# Design review: a nanobody against a Pedobacter response regulator

Target, a response regulator from Pedobacter (possibly a single domain): MRKVLIIEDDIDILNVMTTILKDSYHVLPISSPRQWKNDVEEFQPDIAIIDVHLGDEDGINICRELKSNSKTSHIKLVVTSALVIQPERLKEYCDAYLEKPFEIDNFTEIIEDVQLK

Starting nanobody, numbered sequentially rather than by an antibody scheme: QVQLVESGGGLVQAGGSLRLSCAASGYIDSISRMGWYRQAPGKERELVAGIRLRVGETYYADSVKGRFTISRDNAKNTVYLQMNSLKPEDTAVYYCAARDLAFGNKEYWGQGTQVTVSS

Predicted complex (target, then binder):
């Protein structure tokens, strides 16, 4: 099973995403990014779903660091956000963008497509 | 900035066949789905067939199952609709559509191609 890391500080959204994915993926849900480098190193995800707004941490910065490190640049990145973002500008930092609120079928389709890239 | 160009429409007798083509160009790397819709005069646009580009999953309206086949050219950004056993009820303008689910869930539409099935 492919491994999916989810970094999302809204517990309800984190639980929904985990519930949707856990039948098809090995999921590590985390609600705080404070240990994200250790979480990535220990879990070795194939896919990371990262909320843009993570309190004091910027989810885009996490994406930049993952893409710039040869040990983690293979991880497929899905960025989530509740706010208006220019999606075309995200293409240099991630493989897909998921706007919240999201439809379940769109969410699952995005994750399926991203792992096949 | 995705452009879709349909071709292959025309006049055909009932029971005949047509093949529609849709060529996609522009910023197409993130397109997740392509498909065909149709609109008859005085009716709403309806789904005919679609394909998920990365996994190859296809889906059809009930009214065309077994008669129409959607496919894609692996070497080109082109999808096809093979329409067999055509009926007068299939008469419509056929539109190609594409969806970028990964970056904003945007939809793109072609200009349409007329299909007329005479009895």

All structures and binding outcomes here were predicted by modelling the complex, and none was measured.

## Round 1: N105→E

Binder N105, in CDR3, grazed target N106 and was replaced with glutamate. The change was predicted to hurt binding. The variant could not be placed reliably, so its contacts offered no explanation. The starting sequence remained the working design.

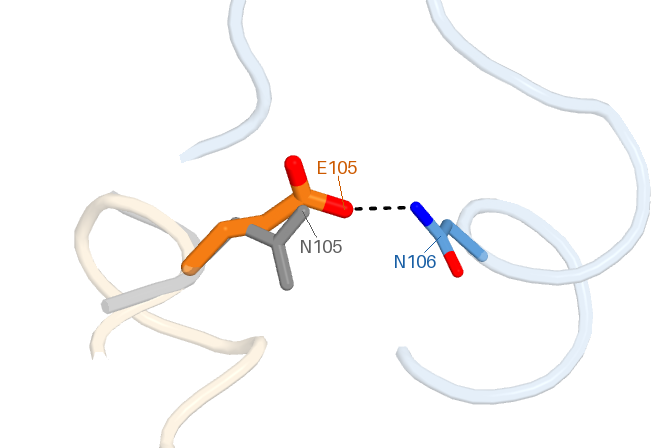
N105→E beside target N106, with the old side chain in gray, the new one in orange and the target in blue. Dashes in these pictures mark polar contacts in a single prediction; a bond that most other predictions lack is treated as absent in the text.

## Round 2: A102→N

Asparagine replaced binder A102 in CDR3, which rested on target A96 and hydrogen-bonded backbone to backbone with target Y97. Against the working design, predicted binding was judged far worse. No dependable pose emerged, and the replacement was dropped. Asparagine may have fitted poorly beside the target's strand.

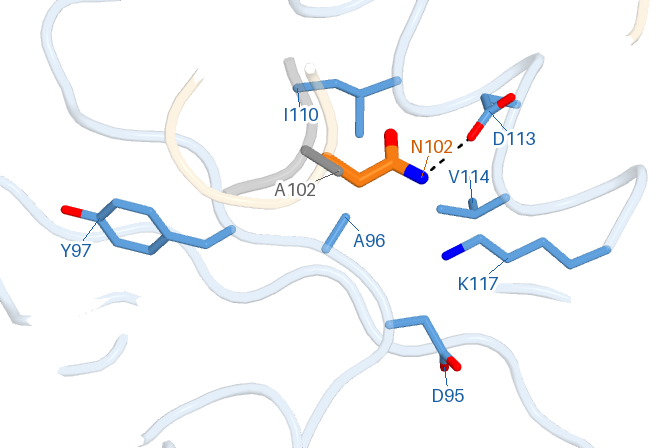
A102→N with nearby target residues, including A96, Y97 and D113.

## Round 3: Y27→D and R54→W

Binder Y27 in CDR1 lay against target K91. Binder R54 in CDR2 lay across target D113, L116 and K117, its positive charge close to that of the lysine. All told, the double variant was predicted to bind more strongly, and it became the working design.

Binder D27 formed a salt bridge with target K91, while W54 kept the arginine's packing partners. Either the new charge pair or relief of the repulsion could have helped; this round did not separate them.

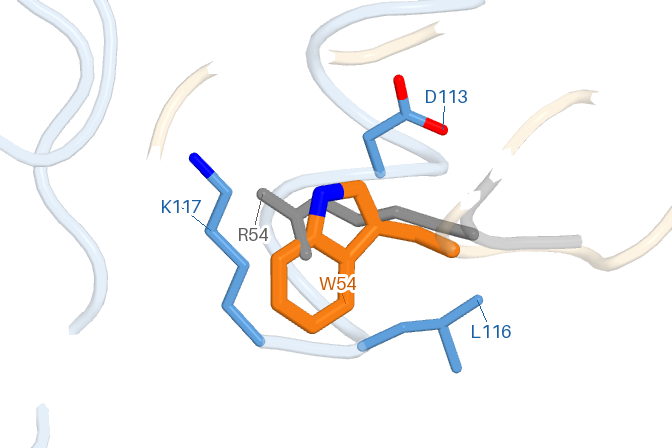
R54→W against target D113, L116 and K117.

## Round 4: V55→T and F103→S

Binder V55 in CDR2 brushed target D113 and L116, whereas binder F103 in CDR3 nestled against target L90, K91 and C94 through Y97. With both replaced, the modelled complex seemed far more loosely bound. The variant had no reliable pose and was set aside. Losing the broadly packed ring was the likelier cause, although V55→T may have contributed.

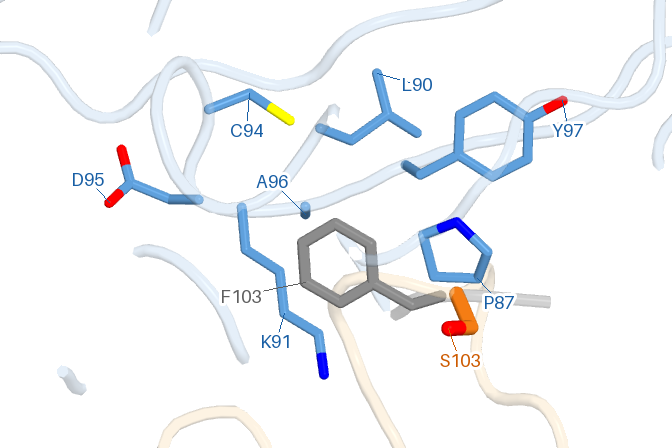
F103→S among target P87, L90, K91 and C94 through Y97.

## Round 5: S32→A

Alanine replaced binder S32, a CDR1 residue in light contact with target E109 and D113. The change was predicted to hurt binding severely and was not kept. No trustworthy pose was found. Such faint contacts did not explain so large a loss, though the serine hydroxyl may have supported the loop's shape.

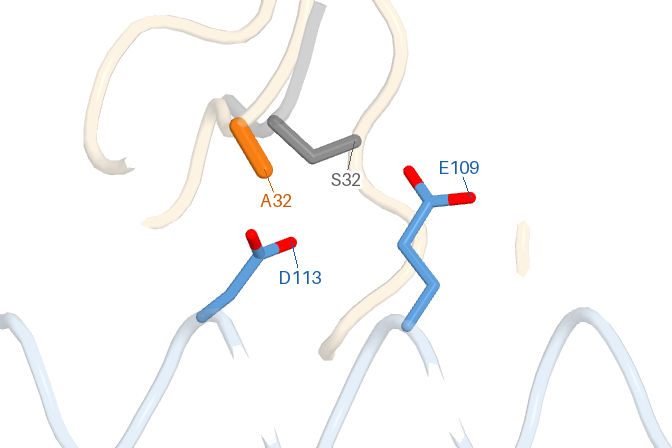
S32→A near target E109 and D113.

## Round 6: R33→F and R52→P

Binder R33 in CDR1 formed a salt bridge with target E109, and binder R52 in CDR2 paired with target E109, E112 and D113. The double variant's computed binding was judged far worse than that of the working design, which stayed in place.

Its position on the target was uncertain. Removing both positive charges from this acidic helix face probably mattered, and proline may also have distorted CDR2, but neither replacement was tested alone.

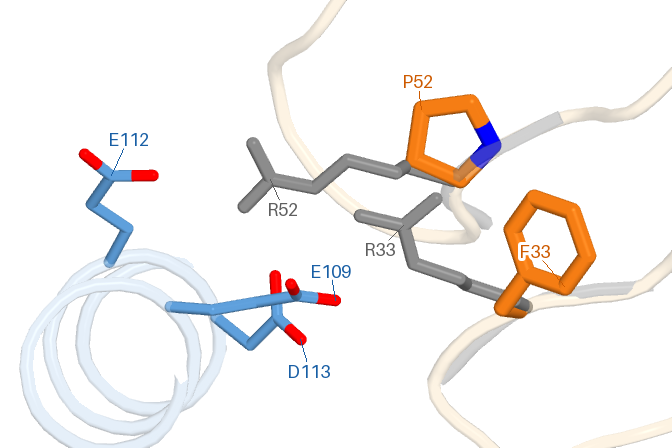
R33→F and R52→P laid onto the earlier design's pose, with target E109, E112 and D113.

## Round 7: S32→N and K106→Y

Binder S32 sat at the edge of target E109 and D113, while binder K106 in CDR3 had no consistent target partner. Overall, the variant replacing both was expected to bind far more weakly, and it was discarded.

Binder N32 hydrogen-bonded to target E109 and D113, and binder Y106 grazed target P87. Binder W54, V55 and R99 gained contacts with target V114, D113 and N106, respectively. However, binder D27 lost its salt bridge to target K91, and binder R52 lost both packing and charge pairing with target E109. The new contacts may have come at the expense of better ones, through either replacement.

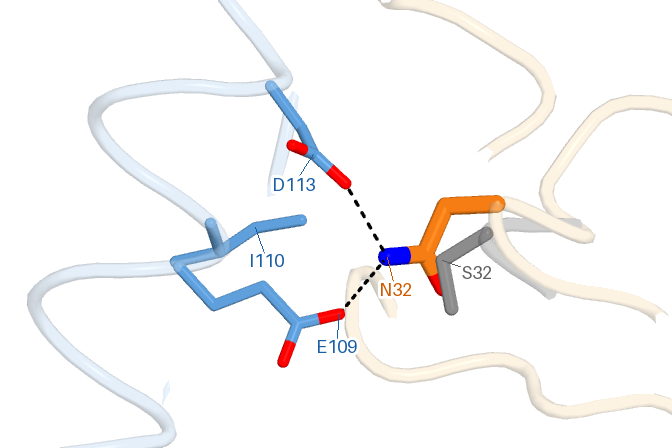
S32→N beside target E109, I110 and D113.

## Round 8: S30→G and W54→R

Binder S30 in CDR1, which skimmed target K91 and K117, became glycine. Binder W54, lying on target D113, L116 and K117, reverted to arginine. With these replacements, the predicted complex seemed more loosely bound, and the pair was not adopted.

Binder G30 made no lasting contact. R54 kept the packing but again put a positive charge near target K117, a plausible cause that was not isolated here.

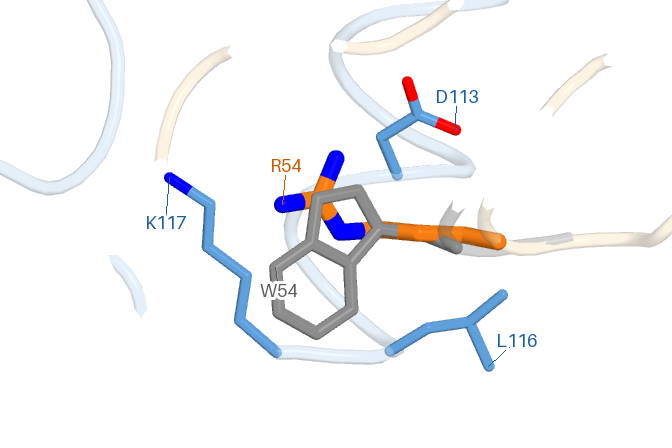
W54→R against target D113, L116 and K117.

## Round 9: L101→V

Valine replaced binder L101 in CDR3, which spanned target N106, E109 and I110. The change hurt predicted binding, so leucine stayed. V101 still met target E109 and I110 but no longer N106, and binder R52 lost its salt bridge to target E109. The shorter side chain apparently lacked the reach to cover this stretch of helix.

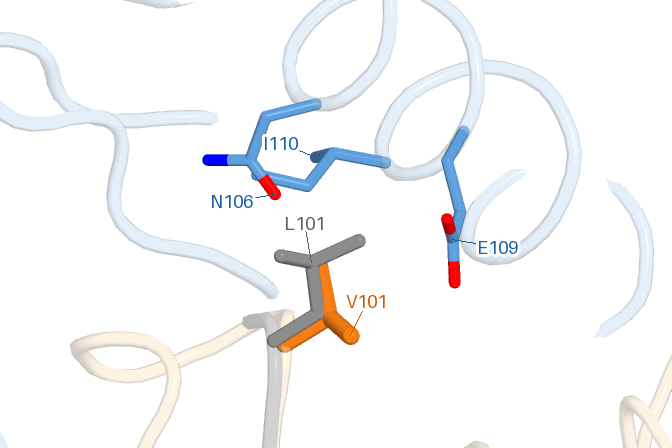
L101→V against target N106, E109 and I110.

## Round 10: N105→I

Binder N105, only lightly touching target N106, became isoleucine. Compared with the working design, its modelled binding was judged far worse, and it was rejected. There was no credible pose to explain why. Since both charged and hydrophobic replacements had fared poorly, asparagine may have been helping to shape CDR3.

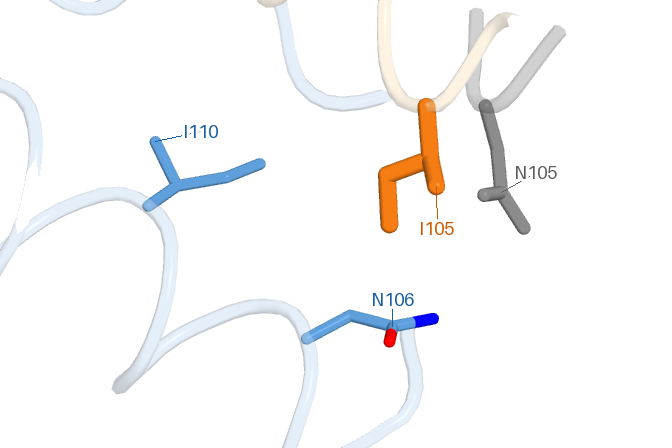
N105→I near target N106 and I110.

## Round 11: A102→N

Asparagine again replaced binder A102, now in a design carrying D27 and W54. The alanine still sat on target A96 and paired with the backbone of target Y97. All told, the variant was predicted to bind far more weakly and was dropped.

N102 preserved those contacts but added none, while binder W54 lost its packing against target L116. Accommodating the amide may have disturbed nearby packing without any compensation.

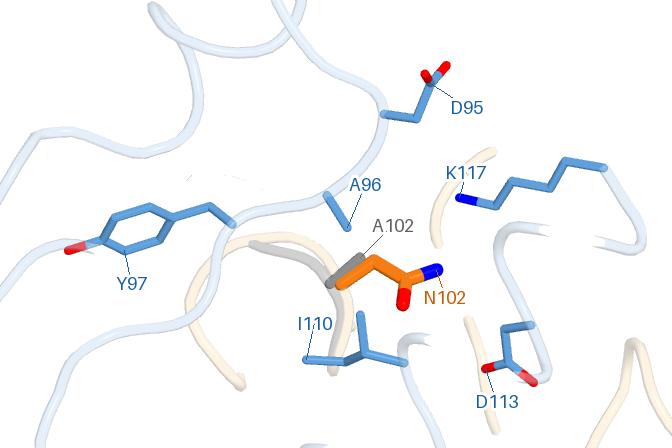
A102→N among target A96, Y97, D113 and K117.

## Round 12: A102→H

Histidine was next placed at binder A102, the residue adjoining target A96 and Y97. With A102→H, the modelled complex seemed more tightly bound, and this became the working design.

H102 retained the strand contacts and also packed against and hydrogen-bonded to target D113 and K117. Binder R99 gained a hydrogen bond to target N106. The ring, able to donate and accept hydrogen bonds, probably bridged strand and helix as asparagine had not. Size alone was therefore unlikely to explain the asparagine results.

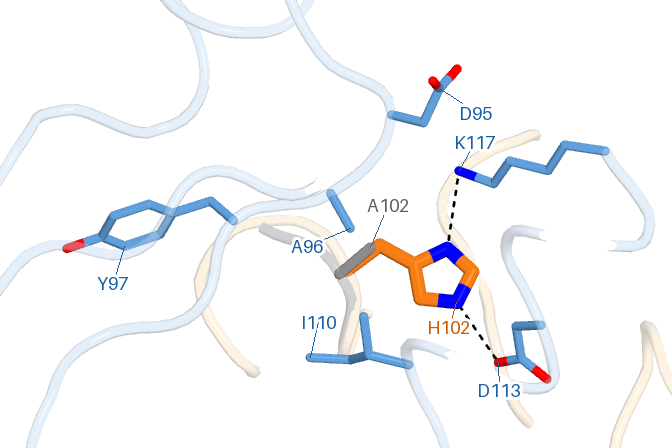
A102→H among target A96, Y97, D113 and K117.

## Round 13: S30→G

Binder S30, now just brushing target K91, was replaced with glycine on its own. The change was predicted to help binding and was carried forward.

G30 had no steady partner, so contacts did not account for the gain; glycine may have let CDR1 adopt a more comfortable conformation. The result pointed toward W54→R as the liability in round 8, although the surrounding design had since changed.

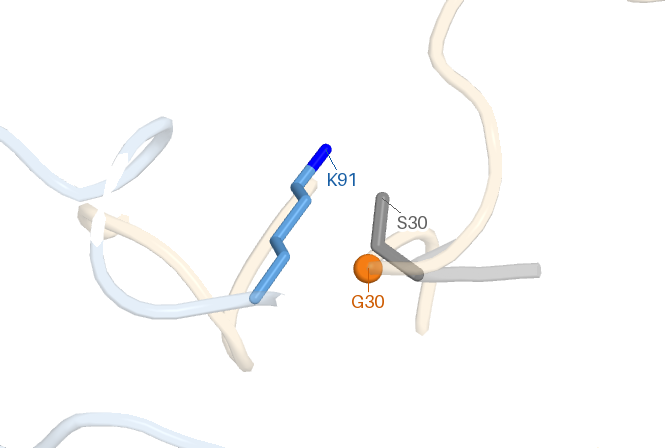
S30→G near target K91.

## Round 14: W54→R and L101→V

Binder W54 covered target D113, L116 and K117, and binder L101 covered target N106, E109 and I110. With both replaced, predicted binding was judged far worse than the working design's, and neither replacement was kept.

Binder R54 kept the packing and this time formed a salt bridge with target D113, while V101 again fell short of target N106. Binder R33 gained packing on target E109, and binder K106 paired with target E88. Against that, binder R52, R99 and H102 lost polar links to target D113, N106 and K117, respectively. The disrupted network seemingly outweighed the new salt bridges.

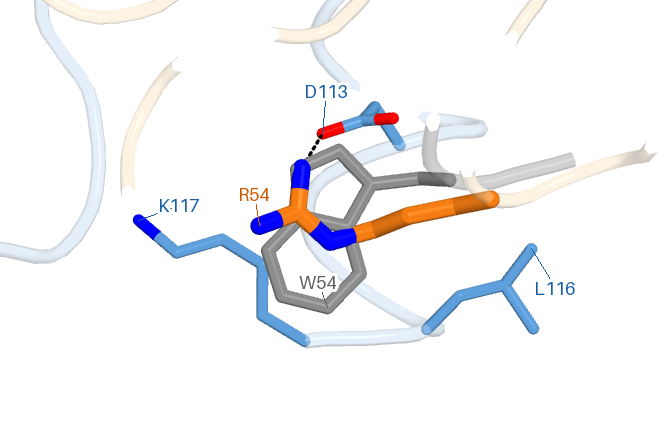
W54→R beside target D113, L116 and K117.

## Round 15: W54→Y and H102→D

Binder W54 rested on target D113, L116 and K117, and binder H102 linked the target's strand to its D113 and K117. Taken together, the replacements were predicted to weaken binding greatly, and the working design stood.

Y54 kept the same partners. D102 held the strand and formed a salt bridge with target K117, but brought a negative charge close to target D113. Binder K106 also paired with target E88. Repulsion and the loss of histidine's ring were likely causes, though tyrosine's share was unknown.

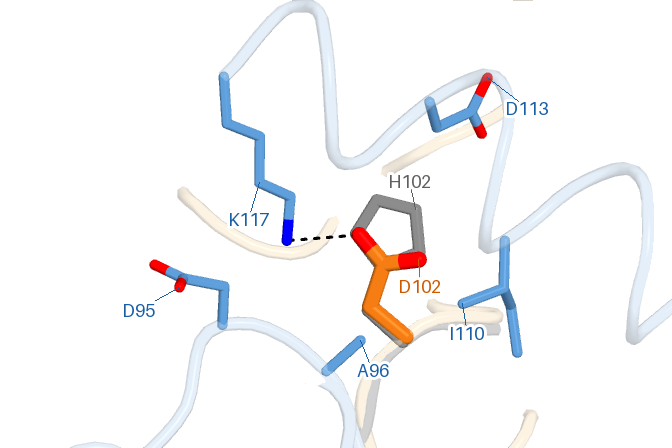
H102→D among target D95, A96, I110, D113 and K117.

## Round 16: F103→E

Glutamate replaced binder F103, whose ring lay against target P87, K91, C94, D95 and A96. With F103→E, the computed complex seemed far more loosely bound, so phenylalanine was retained.

E103 packed only against target P87, and the pose shifted. Binder R33, R99 and L101 found new partners, while R52, W54 and R99 lost established contacts. Consistent with round 4, this patch appeared to need a large nonpolar side chain to anchor the binder.

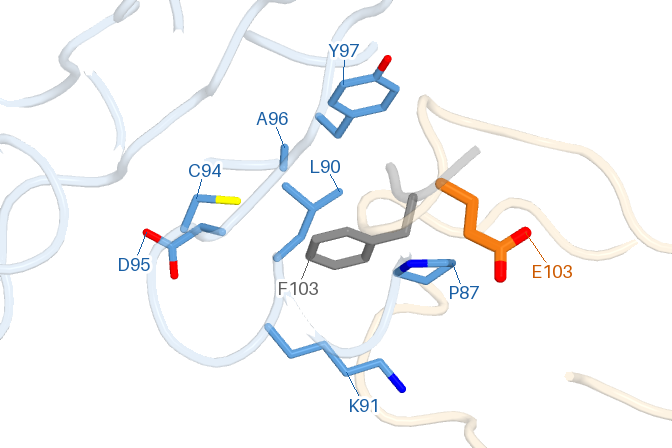
F103→E among target P87, L90, K91 and C94 through Y97.

## Round 17: S32→P

Binder S32, still in marginal contact with target E109 and D113, became proline. The change sharply hurt predicted binding and was discarded. P32 grazed only target D113, and binder R99 lost its hydrogen bond to target N106. Every variant lacking this serine had fared badly, suggesting a structural role that its target contacts did not reveal.

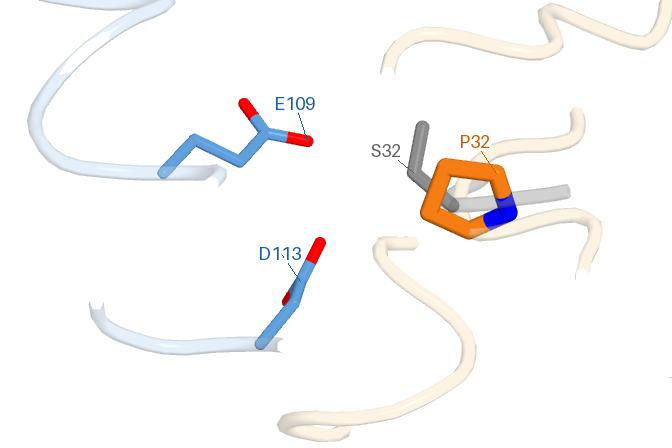
S32→P near target E109 and D113.

## Round 18: D27→S

Serine replaced binder D27, the salt-bridge partner of target K91. Its predicted binding was judged about equivalent to that of the working design, which kept D27. S27 made only glancing contact with the lysine, so the bridge seemed dispensable. This indirectly favored R54→W as the source of the gain in round 3.

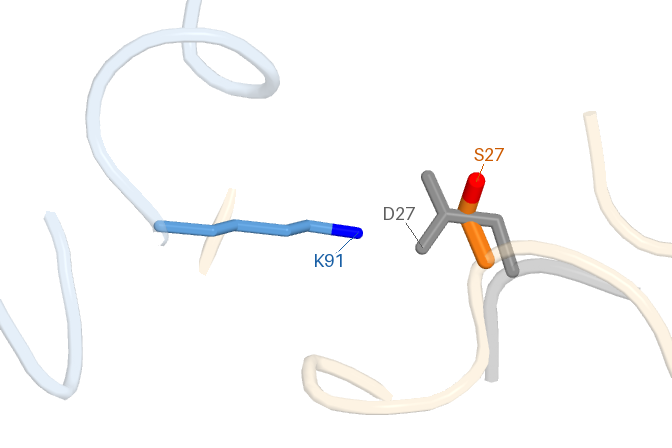
D27→S beside target K91.

## Round 19: D29→E

Binder D29 in CDR1, which skirted target K117, was lengthened to glutamate. All told, the variant was expected to bind much as before, and it was not adopted. E29 packed against target K91 without forming a salt bridge, again suggesting that CDR1 had little to gain from that lysine.

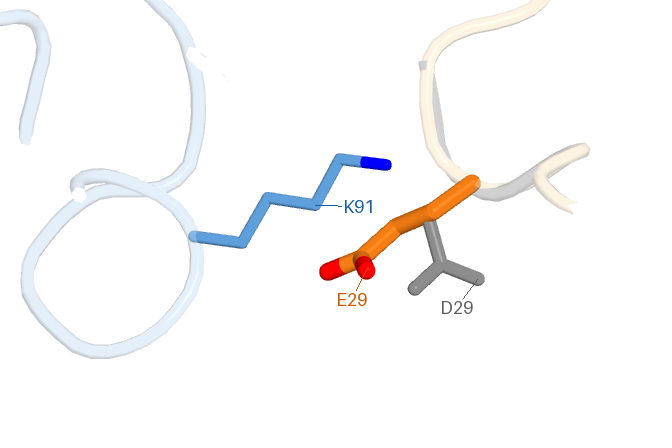
D29→E beside target K91.

## The final design and what the target wants

The best design came from round 13 and carried Y27→D, S30→G, R54→W and A102→H. It was predicted to bind far better than the starting nanobody, with a confidently modelled interface.

Final sequence: QVQLVESGGGLVQAGGSLRLSCAASGDIDGISRMGWYRQAPGKERELVAGIRLWVGETYYADSVKGRFTISRDNAKNTVYLQMNSLKPEDTAVYYCAARDLHFGNKEYWGQGTQVTVSS

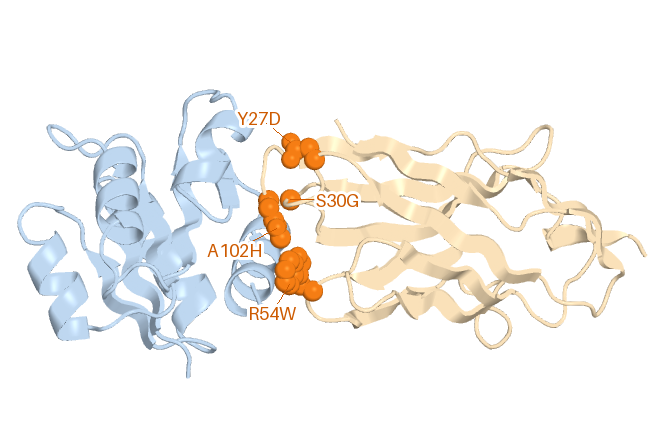
The whole final complex, with the target in pale blue, the binder in pale orange and side chains that differ from the start as orange spheres.

The predictions favored a binder whose CDR3 gripped both the target's strand and its neighboring helices. That meant a large nonpolar ring at binder F103, against target P87, K91 and C94 through A96, and leucine's reach at binder L101, across target N106, E109 and I110. Histidine was the best residue tried at binder position 102, combining backbone pairing to target Y97 with hydrogen bonds to target D113 and K117.

Along the target's acidic helix face, the favored designs kept binder R33 and R52 opposite E109, E112 and D113. They also placed an uncharged tryptophan at binder position 54, over target D113, L116 and K117. These preferences rested on paired replacements and were less firmly assigned. In the binder's CDR1, glycine was preferred at position 30, while positions 27 and 29 tolerated some change.

The predictions argued against shortening binder L101, making F103 small or charged, placing asparagine or aspartate at 102, or restoring arginine at 54. They also favored leaving binder S32 and N105 alone, despite their slight contact with the target. Added hydrogen bonds or salt bridges did not improve predicted binding when established contacts were lost along the way.